The target, a transcriptional regulator of the PadR-like family, has the sequence: MKRDANPSFLNGVPELLVLQLLKGREMYGYELVQAIKEATGETIVLGEGVVYPVLHMLEREGALKSRRQSVSGRSRIYYSLTPVGERRRRDIQGSWQRTTMAIRNVLEGPRHA

The starting design, a minibinder of 85 residues, has the sequence: QNWTHEQLLEILYDRADGAIEEFPGKVNAEDLTIDVESEKVVYPDDGPGYRYTLHITLGKDAKEYERRTIDSAHDQVSDVVKNGL

The site on the target combines an aromatic surface (Y28, Y30, Y52 and Y79, with P53, H56 and I77) with charged groups, the acidic E48 and the basic R74 and R76. The starting binder meets it mainly through its first helix. Every statement about binding here rests on computation rather than experiment, and the structures are likewise modelled. Each round tests a swap against the reference, the best design up to that point.

## Round 1: E37K

Binder E37, on the first strand, has no steady contact with the target. Reversing its charge is predicted to improve binding, and E37K enters the reference. The lysine finds no partner either, although binder V81 now rests against target E48. The benefit may be indirect.

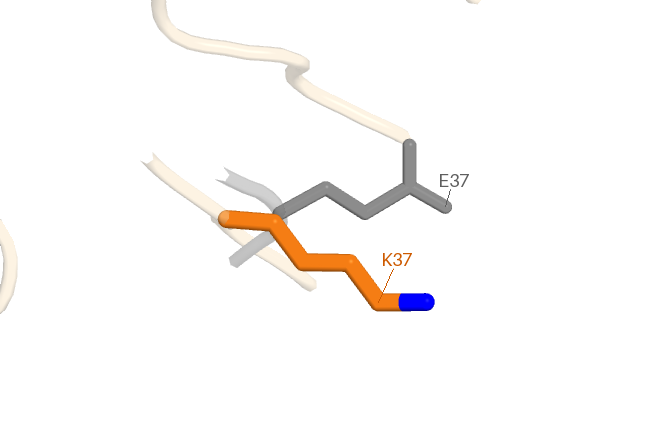
E37K, with the old binder laid onto the new pose: old side chain gray, new one orange, and no target residue (blue in these close-ups) near enough to draw. Only one of the repeated predictions is pictured each time, with dashes for its possible hydrogen bonds; some don't hold up in repeat predictions, and the text doesn't count them.

## Round 2: E10P

In the first helix, binder E10 lies against target Y52, I77 and Y79 and hydrogen-bonds to H56 and Y79. With proline here, the design comes out far behind in the prediction. No reliable bound arrangement emerges. Proline cannot make those hydrogen bonds, and it probably distorts the helix as well.

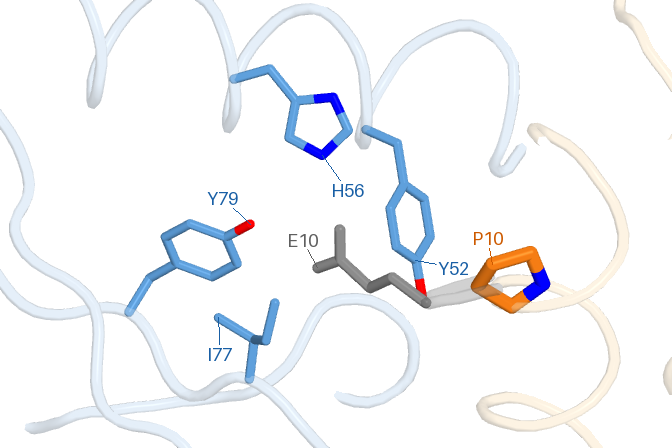
E10P beside target Y52, H56, I77 and Y79.

## Round 3: T33K

Lysine replaces binder T33, a first-strand residue with no lasting target contact. Predicted binding is essentially unchanged, and the swap is dropped. K33 is also unengaged, which may explain why the added charge matters little.

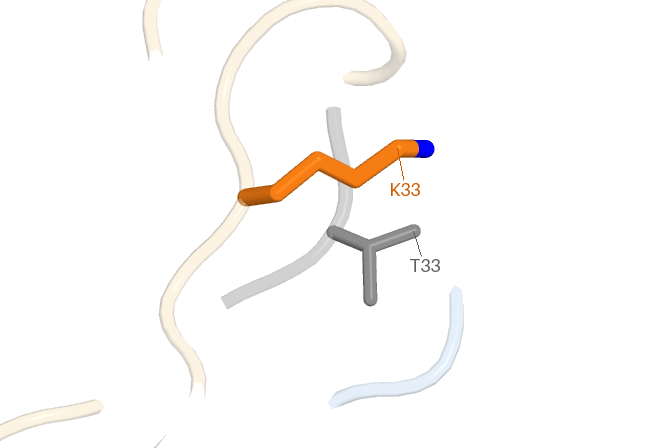
T33K, with no target residue close enough to draw.

## Round 4: V81H

Binder V81, in the second helix, touches target E48. A histidine in its place comes out level in the prediction, so valine stays. H81 keeps the contact and adds a hydrogen bond to E48, while binder I34 leaves target R74. Gain and loss may cancel.

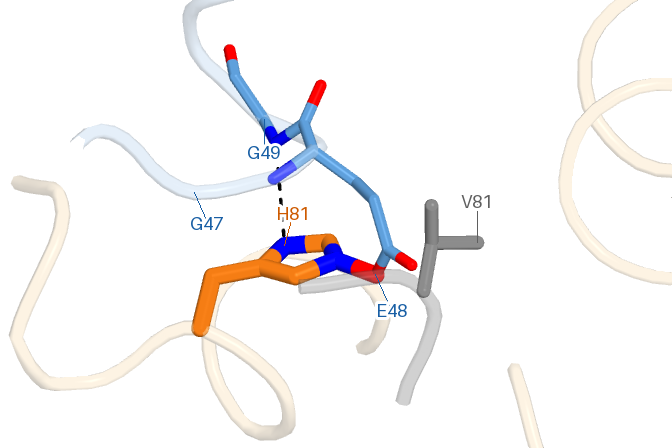
V81H near target G47, E48 and G49, with the old binder laid onto the new pose.

## Round 5: A29E

The binder's loop residue A29, which only grazes target S72 and R74, becomes glutamate. The prediction hardly moves, and the reference stands. E29 hydrogen-bonds to target S72 and binder Q1 meets target P53, but a bond in an exposed loop may offer little over bonding to water.

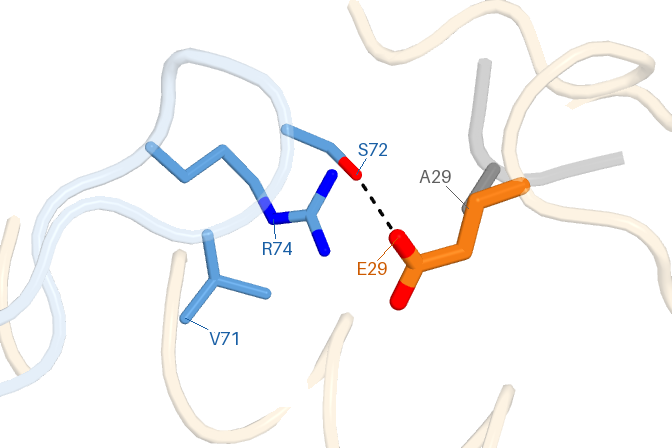
A29E beside target V71, S72 and R74.

## Round 6: K60D

Binder K60 sits in a loop without a regular partner on the target. Aspartate here is predicted to improve binding greatly, making the reference E37K+K60D.

D60 has no steady contact either, but the interface shifts. Binder A29 and L32 gain backbone hydrogen bonds with target R74, and binder E30 meets target S72. Binder I11 and R15 lose their packing against target E48 and Y30 respectively, and binder E21 loses its salt bridge to target R76. The charge reversal may act through the binder's conformation or through longer-range electrostatics.

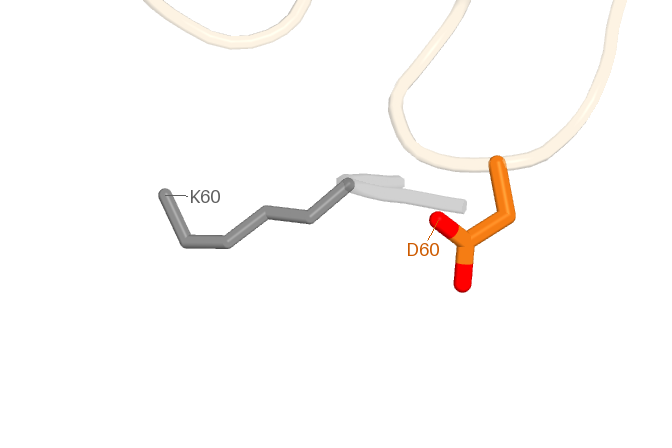
K60D, with the old binder laid onto the new pose and no target residue in range.

## Round 7: L32W

Tryptophan replaces binder L32, the first-strand residue with a backbone hydrogen bond to target R74. The design falls far behind in the prediction. W32 merely brushes R74, and binder D14, E30 and H74 lose contacts with target G29, S72 and E48 respectively. A new salt bridge from binder R15 to target E48 does not compensate. The bulky ring plausibly displaces the strand.

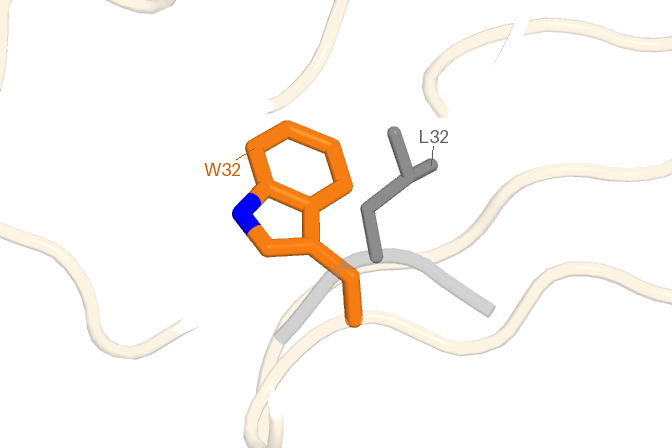
L32W, with the old binder laid onto the new pose and no target residue near enough to show.

## Round 8: E10I

Binder E10, which contacts target Y52 and I77 and hydrogen-bonds to H56 and Y79, now becomes isoleucine. This is predicted to impair binding severely. As with proline, the binder cannot be placed with confidence. Since isoleucine fits a helix much better than proline does, the shared result suggests that glutamate's polar contacts matter in their own right.

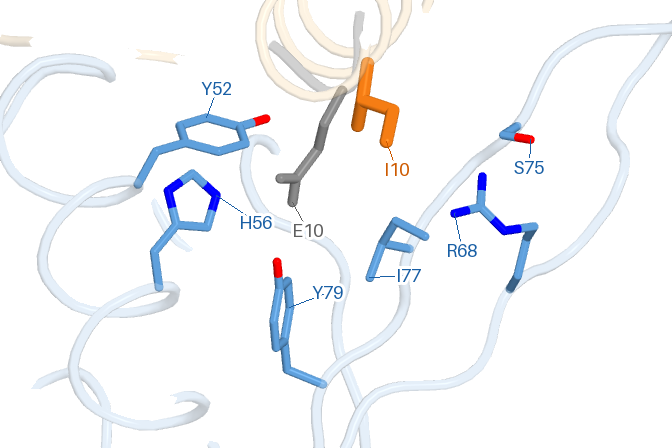
E10I among target Y52, H56, R68, S75, I77 and Y79.

## Round 9: W3Y

Near the binder's N terminus, the loop residue W3 leans on target Y52 and P53. Tyrosine puts the design far behind in the prediction. Y3 touches target P53 and H56 but leaves Y52. Binder Q7 and A29 lose their hydrogen bonds to target H56 and R74 respectively. The larger indole probably spans this patch better and steadies the rest of the binder.

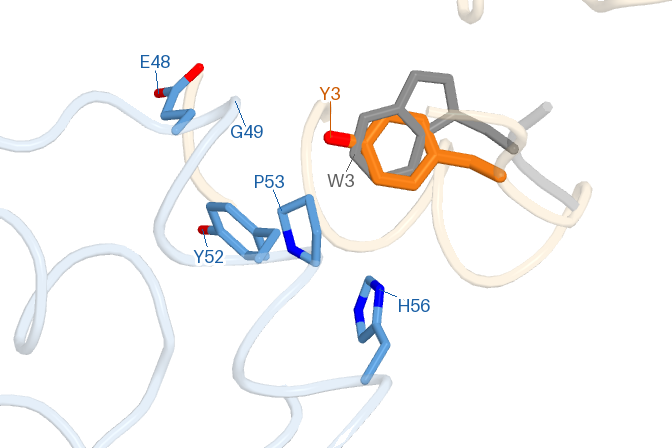
W3Y with target E48, G49, Y52, P53 and H56.

## Round 10: T33K

The lysine swap at binder T33, which still lacks a stable target contact, is repeated on E37K+K60D. Again it neither improves nor impairs predicted binding appreciably, and it is not kept. K33 remains without a partner, consistent with a tolerant position.

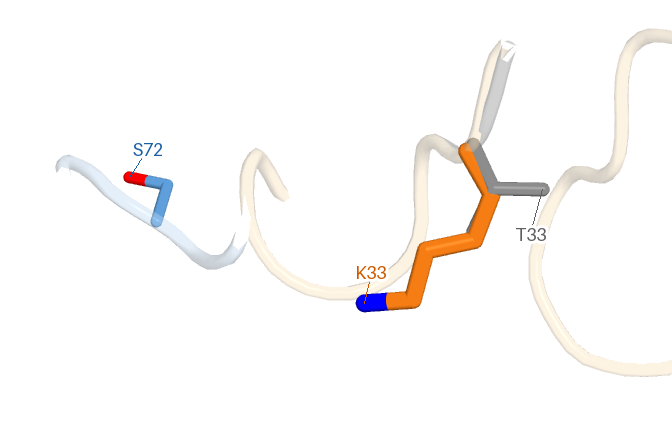
T33K near target S72.

## Round 11: L32P

Binder L32, with its backbone hydrogen bond to target R74, is exchanged for proline. A large impairment of binding is predicted. P32 holds no steady contact, and the backbone bond between binder A29 and target R74 disappears too. Proline lacks an amide hydrogen and restricts the backbone. Together with the tryptophan result, this suggests that leucine supports a local shape suited to R74.

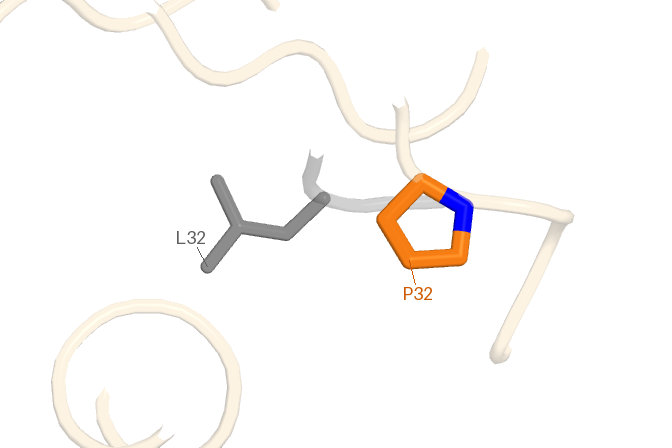
L32P, with the old binder laid onto the new pose and no target residue within drawing distance.

## Round 12: D71S

Serine replaces binder D71, a second-helix residue with no persistent target contact in the reference. The two designs come out about even in the prediction, and aspartate remains. S71 has no partner either. Elsewhere, binder D14 and R15 gain contacts with target Y30 while binder Q7 loses its hydrogen bond to target H56, among other shifts that may balance out.

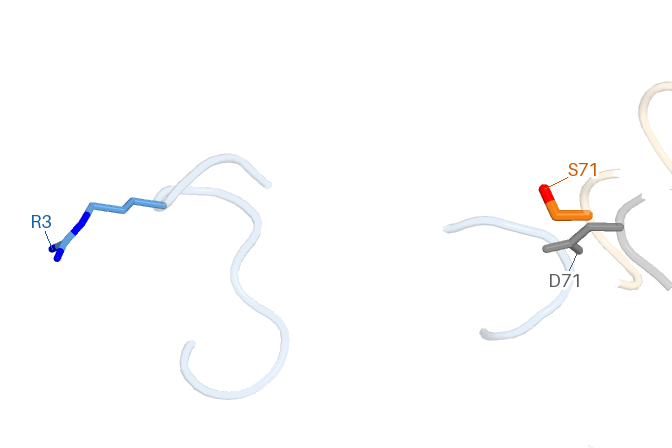
D71S near target R3.

## Round 13: I11M

Binder I11, in the first helix, sits against target Y52. Methionine leaves predicted binding much as it is and is not adopted. M11 preserves the ring contact, suggesting that another nonpolar chain can do the same job. Binder R15 gains a salt bridge to target E48, while binder E22 loses its hydrogen bond to target Y30.

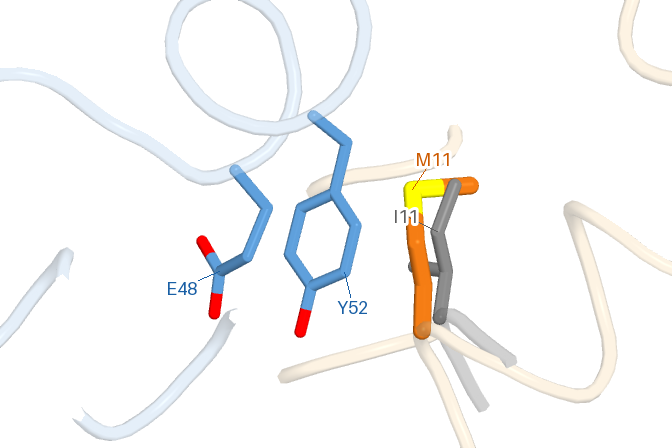
I11M beside target E48 and Y52.

## Round 14: I11H

The same binder isoleucine, against target Y52, becomes histidine. This swap is predicted to impair binding sharply. H11 still touches Y52, but binder W3 leaves target P53 and binder D14 loses its hydrogen bond to the backbone of target G29. Given that methionine is tolerated, the likely difficulty is a rigid, polar ring where a nonpolar chain fits.

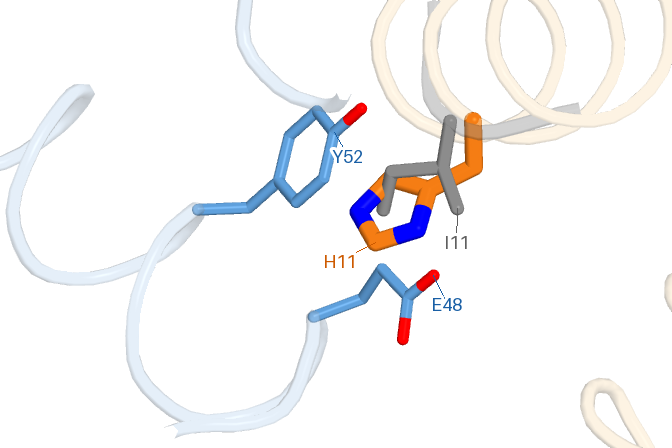
I11H beside target E48 and Y52.

## Round 15: D17E

Binder D17, in the first helix, forms salt bridges with target R74 and R76 and nestles against R76. Glutamate, one methylene longer, comes out far behind in the prediction. The salt bridges survive, but the close fit to R76 goes, as do the hydrogen bonds from binder D14 and A29 to target G29 and R74 respectively. Reach appears to matter alongside charge, with the longer chain perhaps nudging the helix out of place.

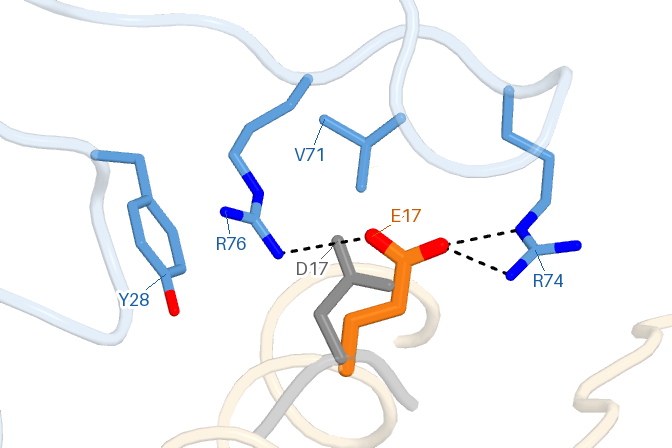
D17E with target Y28, V71, R74 and R76.

## Round 16: Q1Y

The binder's first residue, Q1, only skims target P53. Tyrosine here is predicted to impair binding, so glutamine stays. Y1 does settle against P53, and binder I11 and R15 regain contact with target E48 and Y30 respectively. These added contacts do not explain the setback.

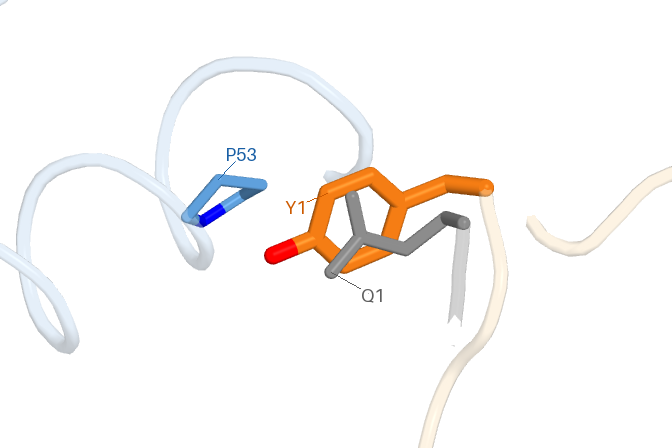
Q1Y next to target P53.

## Round 17: H74A

Binder H74, in the second helix, rests on target E48. Trimmed to alanine, the design comes out ahead in the prediction, and H74A joins the reference. A74 still touches E48, which now also contacts binder I11 and forms a salt bridge with binder R15. Some contacts lapse, including those of binder E22 and E30 with target Y30 and S72 respectively. The smaller side chain may let E48 settle closer to the binder's helices.

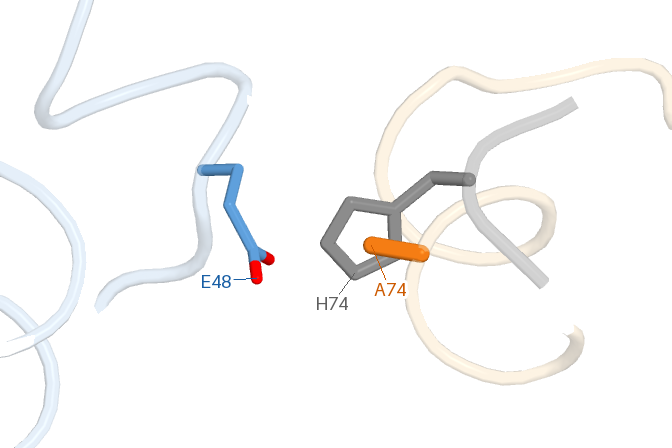
H74A next to target E48.

## Round 18: Y13E

Glutamate replaces binder Y13, a first-helix residue lying along target R74. Predicted binding stays about the same, and tyrosine is retained. E13 also lies against R74, without forming a salt bridge, and binder L32 recovers a backbone hydrogen bond to that arginine. The aromatic ring seems dispensable for this contact.

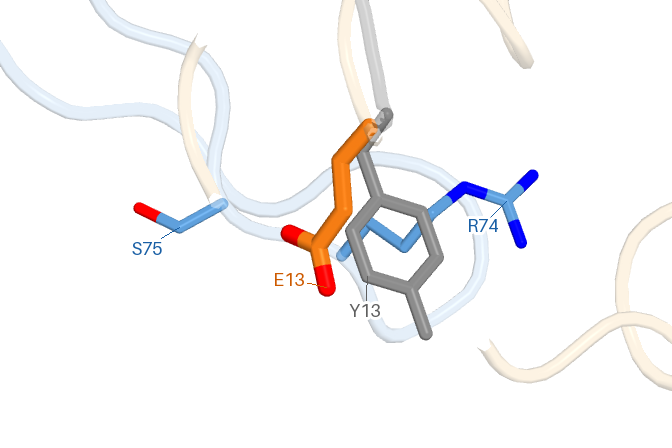
Y13E beside target R74 and S75.

## The resulting design and the target's preferences

The best design overall is E37K+K60D+H74A, which comes out far ahead of the start in the prediction and has a confidently modelled interface.

Its sequence is: QNWTHEQLLEILYDRADGAIEEFPGKVNAEDLTIDVKSEKVVYPDDGPGYRYTLHITLGDDAKEYERRTIDSAADQVSDVVKNGL

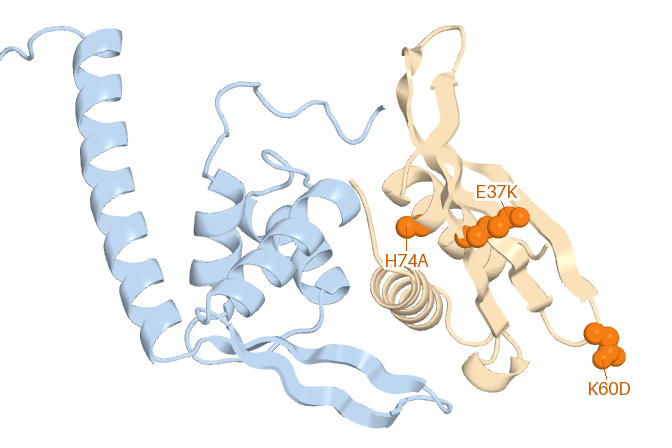
The whole final complex, with the target pale blue, the binder pale orange and the side chains of E37K+K60D+H74A as orange spheres.

The predictions favor a binder whose first helix carries most of the interface. It needs glutamate at position 10 to hydrogen-bond with target H56 and Y79, and the short aspartate at 17 to pair with target R74 and R76. Target Y52 is best served by tryptophan at binder position 3 and a nonpolar chain, isoleucine or methionine, at 11. Position 13 accepts tyrosine or glutamate. Binder E6, Q7, D14 and R15 add polar contacts with target R68, H56, Y52 and E48 respectively, although no swap tests them.

Beyond that helix, the predictions favor the small alanine over histidine at binder position 74, facing target E48, and leucine at 32. They also favor lysine at 37 and aspartate at 60, apparently for indirect reasons. The choices to avoid in the binder, on these predictions, are proline or isoleucine at 10, histidine at 11, a longer acid at 17, tyrosine at 1 or 3, and tryptophan or proline at 32.